Nanobody binder design against the plasmid stabilization protein

The target was a bacterial plasmid stabilization protein, possibly one domain of it.

Target sequence: MNIVLHKDFIKAYKKLRSAQREKFKERRNLFLENPFHPILHNHSLQGRFYGYRSINVAGDLRVIYKMISEDTCLFVTIDTHSNLYQ

Starting design, a nanobody numbered sequentially from its first residue: QVQLQESGGGLVAAGGSLRLSCAASGNIDDFATMGWYRQAPGKERELVASILLDGSPDYADSVKGRFTISRDNAKNTVYLAMASLKPEDTAVYYCAASDFAIITPSGHLRIGADYWGQGTQVTVSS

Backbone model:
């Protein structure tokens, strides 16, 4: 699995606290091994994020992504659940 | 328009040091990745070092431990500090930048390379 990080993801990532960035790296490595590992709570999204998926990083923090090919995904943003659904 | 300008190349004896600079005309906070490629005569351009917006670096195995990449967002500049230089480091060094980054299956960071500088020559004499 290749992960393309969109510039919007990286801008959001830069705003995270150091502990949140370290947790993302841990969950990213887990995602590379098994995208559907139970702790990630990987699921399809509805509404304005139709066609995207979500994975959990820590607490309320989510990564929004989609598959762009069989072996490549695009991480489009990282944010709290509350901010994503404003 | 984004422009990247390299400087700091030159002739140096083996074992010596150089520091390359890459100045951007735009705000480098808009780039997901920046870094350095090099191309020796008759060879393909290869990735040397890359740096993510948060300062996280990645290096080619051939330069790990000898080269250091850094990013000064206040000066819109990326640096490549090169130490313990070898004749095989002789190449044209290109600054590169992209709006996105790629994480490989092994977890390595790669540049998308949307923007390129003109290159600066580094020559290491034996």
């Amino acid at each position: 699995m290749n992960i393309v990080l969109h510039k919007d993801f990286i801008k959001a990532y830069k705003k995270l606290r150091s502990a949140q960035r370290e947790k993302f790296k841990e969950r990213r490595n887990l995602f590379l091994e098994n995208p559907f590992h139970p702790i990630l709570h990987n699921h399809s999204l509805q509404g304005r994020f139709y066609g995207y998926r979500s994975i959990n990083v820590a607490g309320d923090l989510r990564v929004i992504y989609k598959m762009i090919s069989e072996d490549t995904c695009l991480f489009v943003t990282i944010d709290t659940h509350s901010n994503l659904y404003q | 328009q984004v422009q990247l300008q390299e400087s700091g190349g030159g002739l140096v004896a083996a074992g010596g040091s150089l520091r390359l600079s890459c100045a951007a005309s735009g705000n480098i906070d808009d780039f997901a990745t920046m870094g350095w490629y090099r191309q020796a005569p008759g060879k393909e351009r290869e990735l040397v070092a890359s740096i993510l917006l948060d300062g996280s670096p990645d290096y080619a195995d051939s330069v790990k431990g000898r080269f250091t990449i850094s990013r000064d967002n206040a000066k819109n500049t990326v640096y490549l500090a090169m130490a313990s230089l070898k004749p095989e480091d002789t190449a044209v060094y290109y600054c590169a930048a992209s709006d996105f980054a790629i994480i490989t299956p092994s977890g390595h960071l790669r540049i998308g390379a949307d923007y390129w500088g003109q290159g600066t020559q580094v020559t290491v004499s034996s």

Every structure and every outcome described here is a computed estimate of interface quality, and none has been tested by experiment.

The first candidate carried three mutations in CDR3: phenylalanine 100 to glycine, alanine 101 to valine and threonine 104 to leucine. It was a much poorer predicted binder than the starting design, which remained the working design. In that design, the binder's Phe100 lay against the target's Val4, Ala101 paired backbone to backbone with Leu5 and also touched its side chain, and Thr104 sat lightly near Met1, Asn2 and Leu32. With the mutations, the model could no longer place these residues on the target with any confidence. Glycine has no side chain to replace the aromatic ring, which may have contributed, but the three changes were not separated.

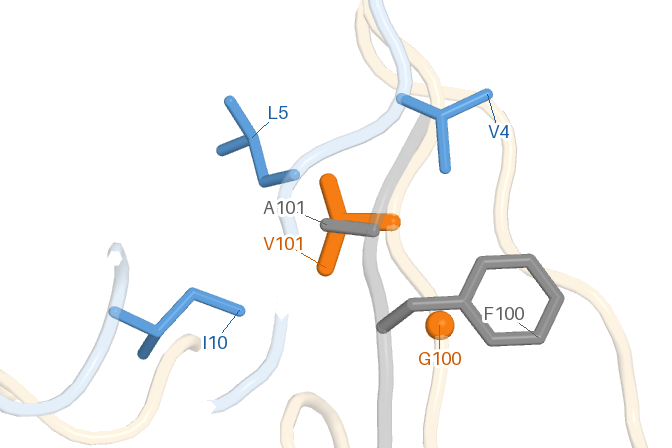
Close-up of phenylalanine 100 to glycine and alanine 101 to valine near the target's Val4, Leu5 and Ile10, with old side chains in gray, new ones in orange and target residues in blue. Only one of the repeated predictions is pictured each time, with dashes for its possible hydrogen bonds; some don't hold up in repeat predictions, and the text doesn't count them.

Next came a single mutation in CDR2, leucine 53 to serine. Predicted affinity increased, and the serine was carried forward. Leu53 had rested against the target's Ile10 and Lys14, whereas Ser53 made only slight contact with them. The gains appeared elsewhere on the binder: Ala32 now sat against Lys7, Asp99 formed a salt bridge with Lys7, and Phe100 reached His6 as well as Val4. The smaller side chain may have let the rest of the binder settle better, though that is an inference.

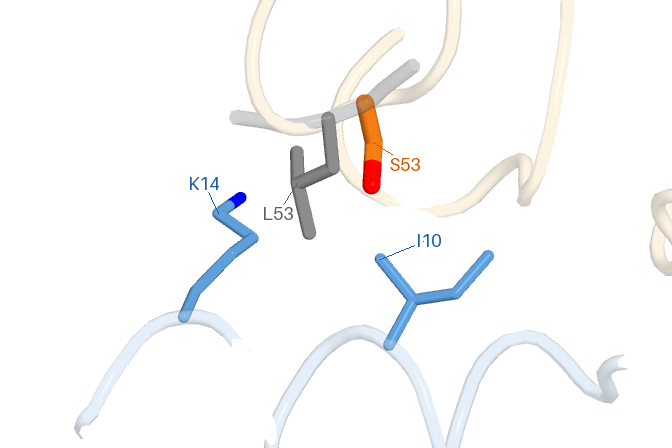
Close-up of leucine 53 to serine, with the target's Ile10 and Lys14.

The following candidate changed threonine 104 to arginine, in CDR3. It was expected to be a weaker binder, so the working design kept its threonine. Both side chains lay in the same place, in light contact with the target's Met1, Asn2 and Leu32. The long, charged arginine gained no firm partner there, so the modelled contacts showed no return for the added bulk and charge.

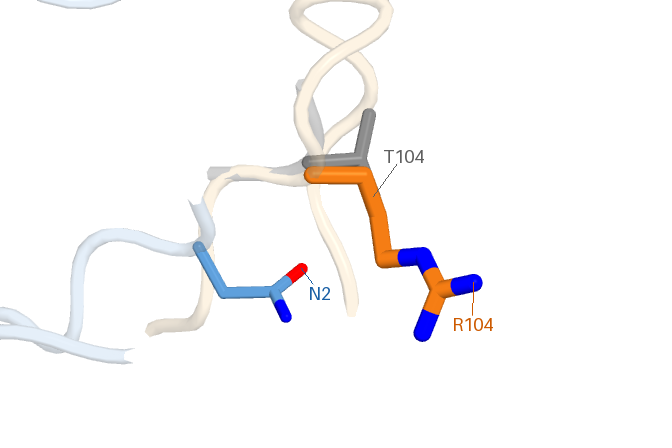
Close-up of threonine 104 to arginine, with the target's Asn2.

Another candidate combined serine 56 to isoleucine in CDR2 with aspartate 99 to lysine and phenylalanine 100 to tyrosine in CDR3. Predicted binding was greatly reduced, and none of the three was kept. Before the change, Ser56 sat loosely by the target's Lys25, Asp99 held Lys7 through a salt bridge and a backbone pairing, and Phe100 covered Val4 and His6. Afterwards the model gave no trustworthy placement for any of them. Lysine at position 99 would put a positive charge where a negative one had met Lys7, a likely source of trouble, although the trio was only tested together.

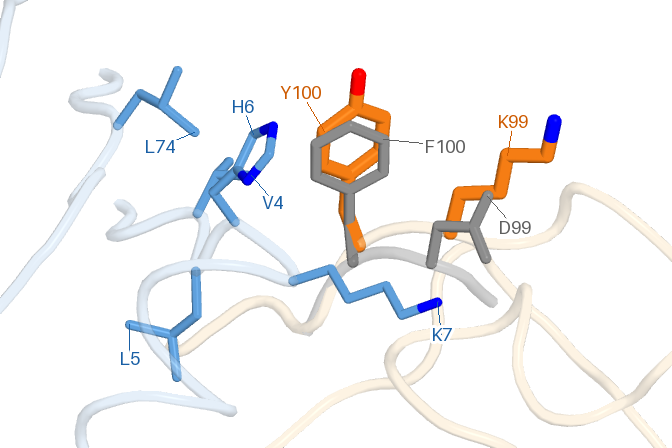
Close-up of aspartate 99 to lysine and phenylalanine 100 to tyrosine, with the target's Val4, Leu5, His6, Lys7 and Leu74.

Glycine 112 to glutamate, late in CDR3, was tried alone. This candidate was a better predicted binder and became the working design. Neither the glycine nor the glutamate held any lasting contact with the target, and no other contact was seen to change. The modelled interface therefore does not explain the gain.

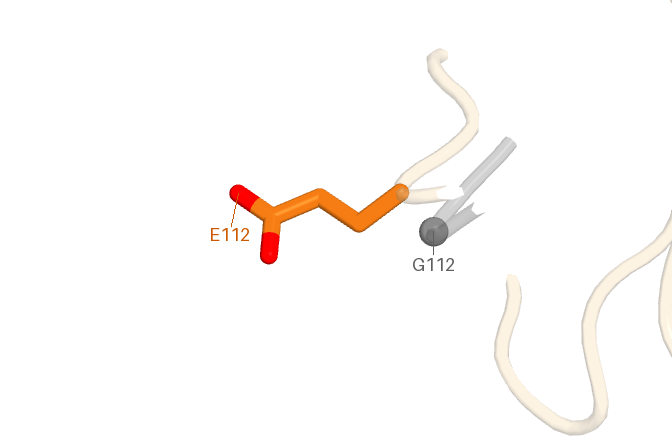
Close-up of glycine 112 to glutamate, with no target residue close enough to be drawn.

The next candidate joined aspartate 30 to serine in CDR1 with phenylalanine 100 to leucine and glycine 107 to leucine in CDR3. It was a far poorer predicted binder, and the working design stood. Asp30 had been lightly placed by the target's Lys7 and Lys11, while Ser30 stayed near Lys7 only. Leu100 still covered Val4 and His6, as the phenylalanine had. Leu107 brushed Arg28, Asn29 and Leu32, where Gly107 had met only Leu32. The unmutated Asp99 lost its salt bridge with Lys7. Weaker charge pairing with the target's lysines may account for part of the drop, but the mutations cannot be told apart.

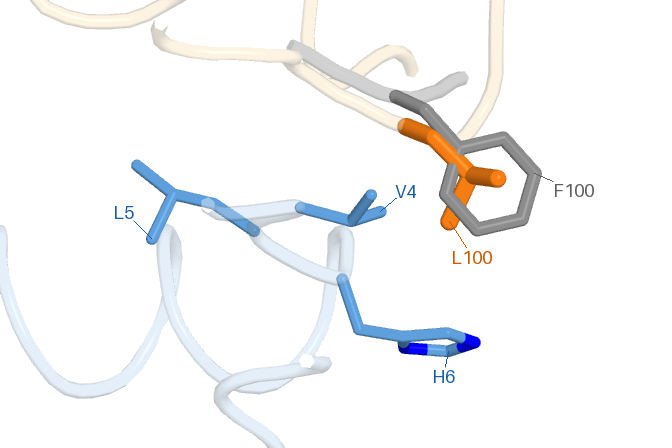
Close-up of phenylalanine 100 to leucine, with the target's Val4, Leu5 and His6.

A further candidate carried serine 56 to aspartate in CDR2, with phenylalanine 100 to tyrosine and isoleucine 111 to methionine in CDR3. Predicted binding was improved, and all three mutations entered the working design. Asp56 formed a salt bridge with the target's Lys25, which Ser56 had only grazed. Tyr100 kept the phenylalanine's place against Val4 and His6, and Ala101 regained side-chain contact with Leu5. Position 111 had no steady contact before or after, and Leu52 loosened its hold on Ile10. The new pairing of opposite charges at Lys25 is a plausible contributor, but the gain belongs to the set.

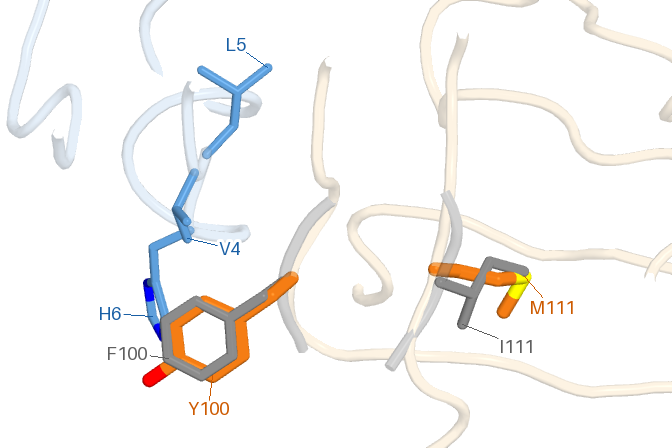
Close-up of phenylalanine 100 to tyrosine and isoleucine 111 to methionine, with the target's Val4, Leu5 and His6.

Three neighboring CDR3 mutations were then made together: isoleucine 102 to leucine, threonine 104 to serine and proline 105 to alanine. The candidate was a poorer predicted binder, so the previous residues stayed. Leu102 remained in loose contact with the target's Asn2 and Ile3 and now also neared Val4, while Ser104 kept the threonine's light contacts with Met1, Asn2 and Leu32. At position 105, the proline's packing against Met1 and Asn2 gave way to a hydrogen bond from the alanine's backbone to Asn2. Less nonpolar surface over Met1 may have mattered, though the combination leaves this open.

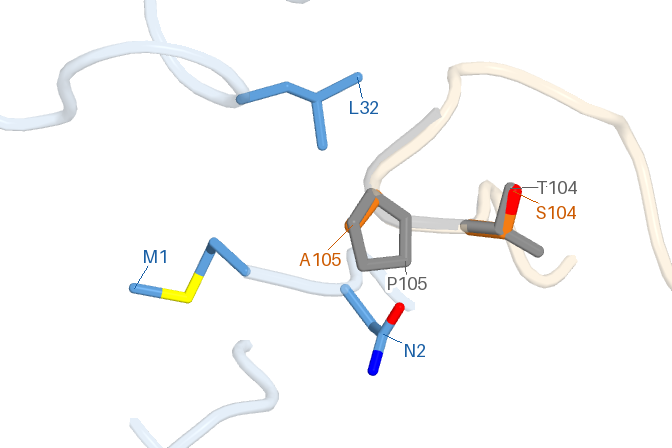
Close-up of threonine 104 to serine and proline 105 to alanine, with the target's Met1, Asn2 and Leu32.

Proline 105 to serine was tested by itself. Predicted affinity was essentially unchanged, and the working design kept proline. Pro105 had nestled against the target's Met1 and Asn2, and Ser105 instead made a hydrogen bond to Asn2 through its backbone. The new polar contact may have made up for the lost packing.

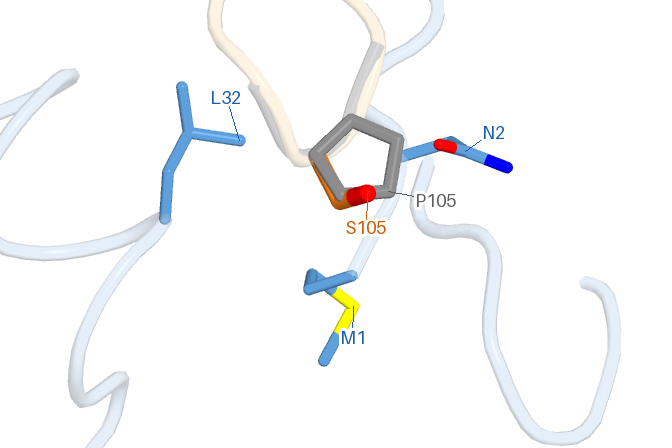
Close-up of proline 105 to serine, with the target's Met1, Asn2 and Leu32.

The next mutation, isoleucine 103 to valine, was also in CDR3. It was expected to be a weaker binder, and isoleucine was retained. Both residues paired backbone to backbone with the target's Ile3 and lay against Arg28, but valine lost the isoleucine's contact with Leu5. Valine is shorter by one carbon, which probably left that nonpolar contact unfilled.

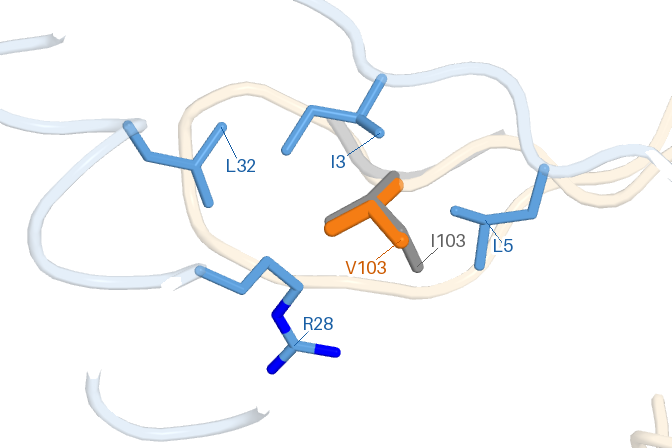
Close-up of isoleucine 103 to valine, with the target's Ile3, Leu5, Arg28 and Leu32.

Glycine 107 to aspartate, again in CDR3, gave a much weaker predicted binder, and the working design was not altered. Gly107 had touched the target's Leu32 only lightly, and Asp107 had no steady contact at all. The larger losses lay in CDR2, where Asp54 gave up its hydrogen bond and packing with Tyr13, and Asp56 its salt bridge with Lys25. The contacts show that the binder's hold shifted, but not why a change at position 107 should cause it.

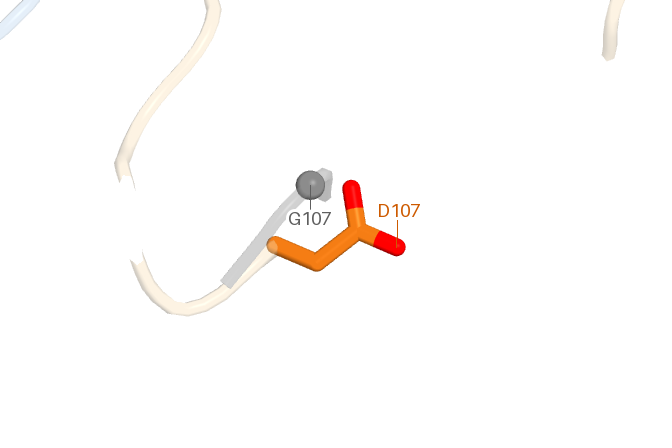
Close-up of glycine 107 to aspartate, with the old binder laid onto the new pose and no target residue close enough to be drawn.

In CDR2, leucine 52 was changed to tyrosine. Predicted binding was sharply reduced, so leucine stayed. Leu52 had only skimmed the target's Ile10, whereas Tyr52 lay against Leu5, Ile10 and Tyr13. Ser53 and Asp56 also drew up to Tyr13, and Asp56 formed a hydrogen bond with it, while Asp54 lost its own contacts with that residue. The contacts gained do not explain so large a fall; the bulk of the new ring may have suited the site badly.

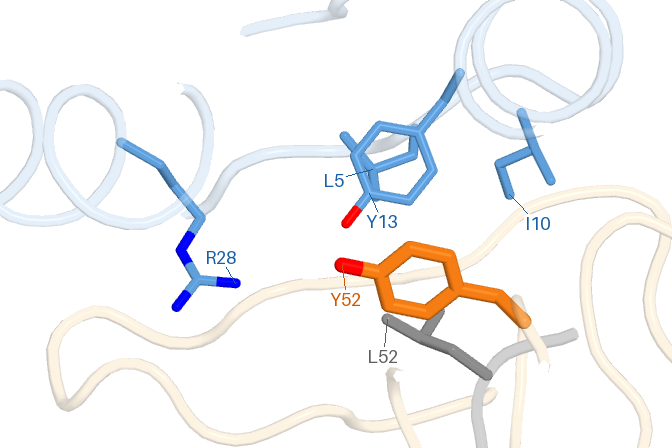
Close-up of leucine 52 to tyrosine, with the target's Leu5, Ile10, Tyr13 and Arg28.

Another CDR2 candidate changed aspartate 54 to tyrosine. It was a poorer predicted binder, and the aspartate was kept. Asp54 had been hydrogen bonded to the target's Tyr13 and in close contact with it. Tyr54 spread over Ile10, Tyr13 and Lys14, but without the hydrogen bond, and Asp30 in CDR1 lost its salt bridge with Lys11. That lost charge pairing may have outweighed the broader contact.

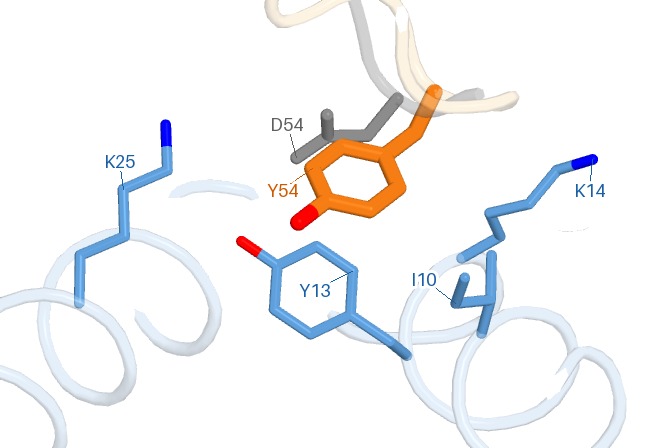
Close-up of aspartate 54 to tyrosine, with the target's Ile10, Tyr13, Lys14 and Lys25.

Leucine 52 to lysine was the next mutation. This was a far weaker predicted binder, and leucine 52 remained in place. The light contact between Leu52 and the target's Ile10 disappeared, Lys52 found no steady partner, and Asp54 lost its hydrogen bond to Tyr13. A positive side chain was probably unwelcome so close to a lysine-rich surface.

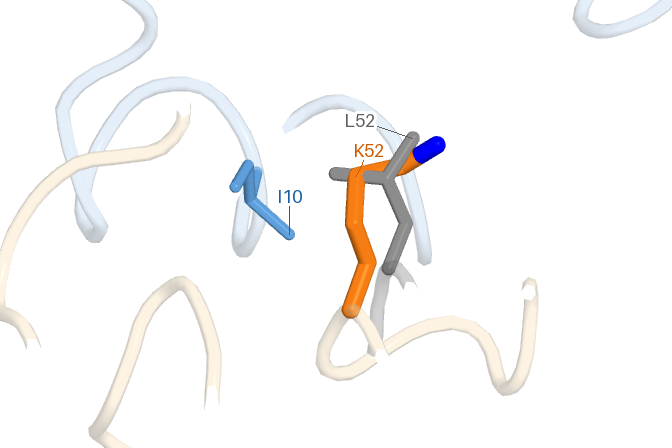
Close-up of leucine 52 to lysine, with the target's Ile10.

Aspartate 99 to glutamine was then tried alone in CDR3. Predicted affinity decreased greatly, and the working design kept aspartate. Gln99 preserved both the backbone pairing with the target's Lys7 and the packing against it. What vanished was the salt bridge, because glutamine is polar but carries no charge. This comparison points to the negative charge itself as the feature that mattered.

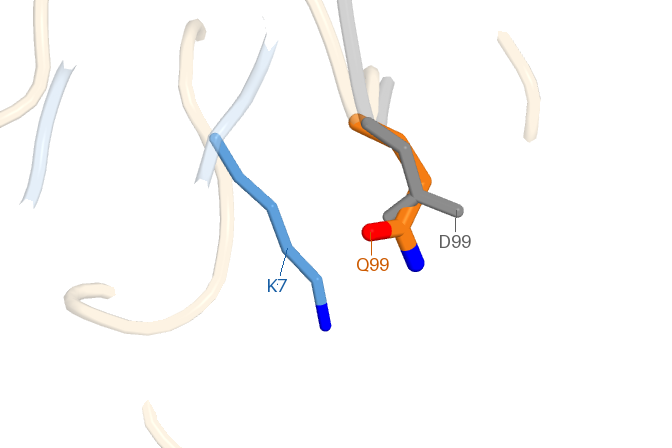
Close-up of aspartate 99 to glutamine, with the target's Lys7.

One candidate brought together threonine 33 to isoleucine in CDR1, aspartate 54 to alanine in CDR2 and threonine 104 to arginine in CDR3. It was a better predicted binder and became the working design. Position 33 had no steady contact with either residue. Ala54 gave up the aspartate's hydrogen bond to the target's Tyr13 but rested against Tyr13 and Lys14. Arg104 now formed a hydrogen bond with Asn2, which it had not done when tested alone in the earlier background. Ala101 lost its side-chain contact with Leu5. The new hydrogen bond may have helped, but credit cannot be divided among the three.

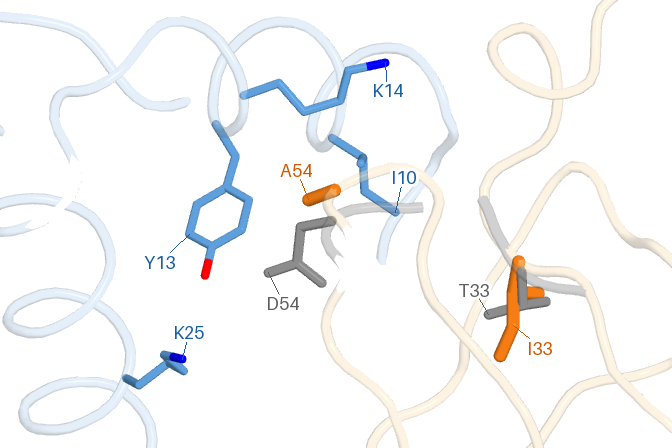
Close-up of threonine 33 to isoleucine and aspartate 54 to alanine, with the target's Ile10, Tyr13, Lys14 and Lys25.

Alanine 54 to serine followed in CDR2. The prediction hardly moved, and alanine was retained. Ser54 still lay against the target's Tyr13 but no longer against Lys14. The two side chains are close in size, which may be why the site accepted either.

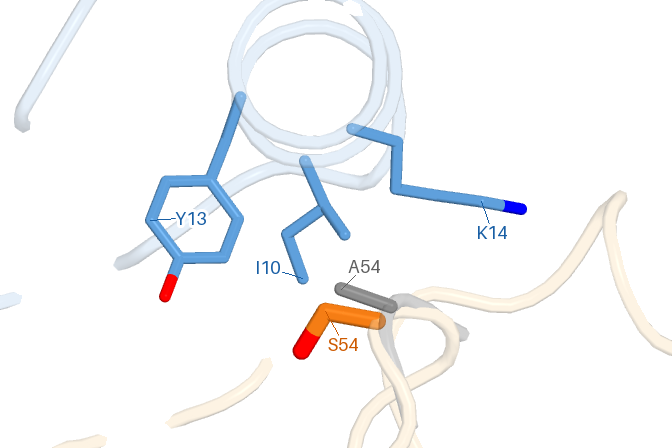
Close-up of alanine 54 to serine, with the target's Ile10, Tyr13 and Lys14.

The next candidate combined aspartate 29 to glutamate in CDR1, alanine 54 to glycine in CDR2 and isoleucine 103 to arginine in CDR3. It was expected to be a much weaker binder, and none of the mutations was adopted. Glu29 kept the aspartate's salt bridge with the target's Lys14. Gly54 made only faint contact with Ile10 and Lys14, in place of alanine's firmer contact with Tyr13 and Lys14. Arg103 kept the backbone pairing with Ile3 but lost isoleucine's packing against Leu5 and Arg28. Elsewhere, Tyr100 gained contact with Leu74 and Asp56 lost its salt bridge with Lys25. Placing a positive arginine near Arg28 was probably unfavorable, though the test did not isolate it.

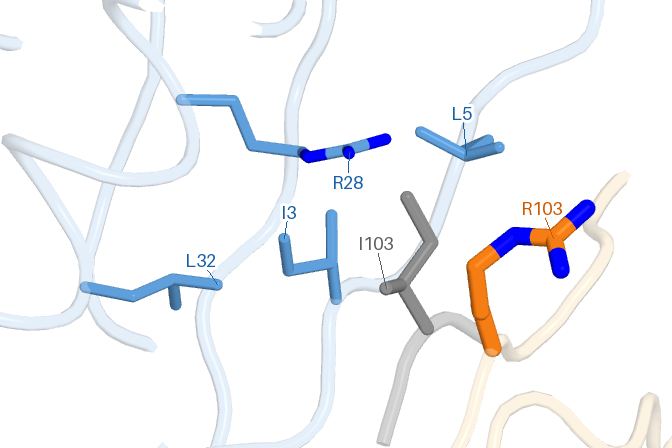
Close-up of isoleucine 103 to arginine, with the target's Ile3, Leu5, Arg28 and Leu32.

Proline 105 to valine was tested in CDR3. It was a poorer predicted binder, so proline stayed. In this background Pro105 lay against the target's Met1, while Val105 had only loose contact with Met1 and Leu32. Both side chains are nonpolar, so the weaker contact with Met1 is the likelier reason.

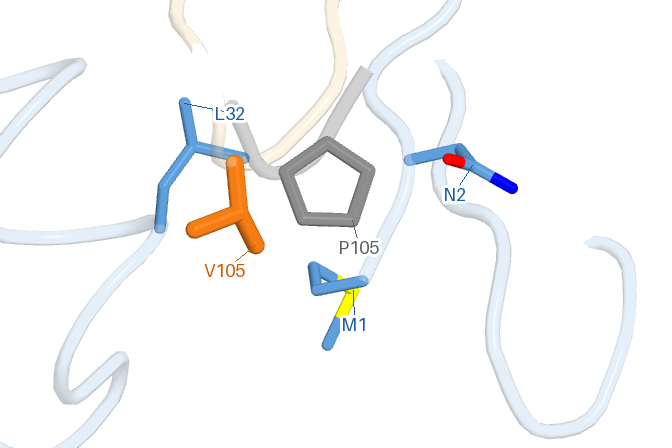
Close-up of proline 105 to valine, with the target's Met1, Asn2 and Leu32.

The best design overall was therefore the one that combined isoleucine 33, alanine 54 and arginine 104 with the mutations accepted before them. It was a far better predicted binder than the starting design.

Final design: QVQLQESGGGLVAAGGSLRLSCAASGNIDDFAIMGWYRQAPGKERELVASILSAGDPDYADSVKGRFTISRDNAKNTVYLAMASLKPEDTAVYYCAASDYAIIRPSGHLRMEADYWGQGTQVTVSS

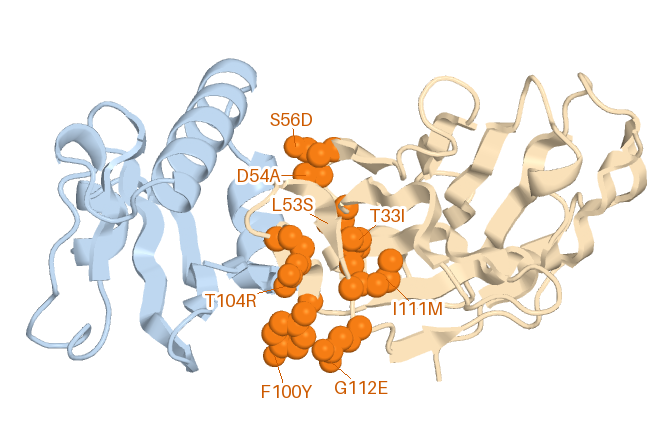
The whole final complex, with the target in pale blue, the binder in pale orange and the side chains that differ from the start shown as orange spheres.

For this target, the predictions favored a binder that set negative charges against the lysines and nonpolar side chains against the strand running from Ile3 to His6. Asp99 was the clearest case: glutamine kept its other contacts with Lys7 and still fared far worse, so an acidic residue was favored there. Asp29, Asp30 and Asp56 faced Lys14, Lys11 and Lys25 in the same way, but their substitutions were only tested in groups, so their separate worth is less certain.

In the middle of CDR3, position 100 favored a large aromatic residue over Val4 and His6, with tyrosine present in the best design; glycine and leucine appeared only in losing combinations. Position 103 favored isoleucine, since even valine was a step down. Alanine 101 supplied a backbone pairing with Leu5, and its one replacement was not tested alone. Position 105 accepted proline or serine but not valine. Arginine 104 depended on context, doing worse alone but belonging to a better combination once it reached Asn2.

In CDR2, leucine was favored at position 52 and serine over leucine at position 53. Position 54 suited a small side chain such as alanine or serine, while tyrosine did worse than the original aspartate. Glycine 107 was best left alone, and glutamate 112 helped for reasons the contacts do not show.

The predictions advised against adding positive charge beside the target's lysines and Arg28, against removing the charge at position 99, and against judging a mutation by added contact alone: tyrosine at position 52 touched more of the target and was still predicted to bind far less well.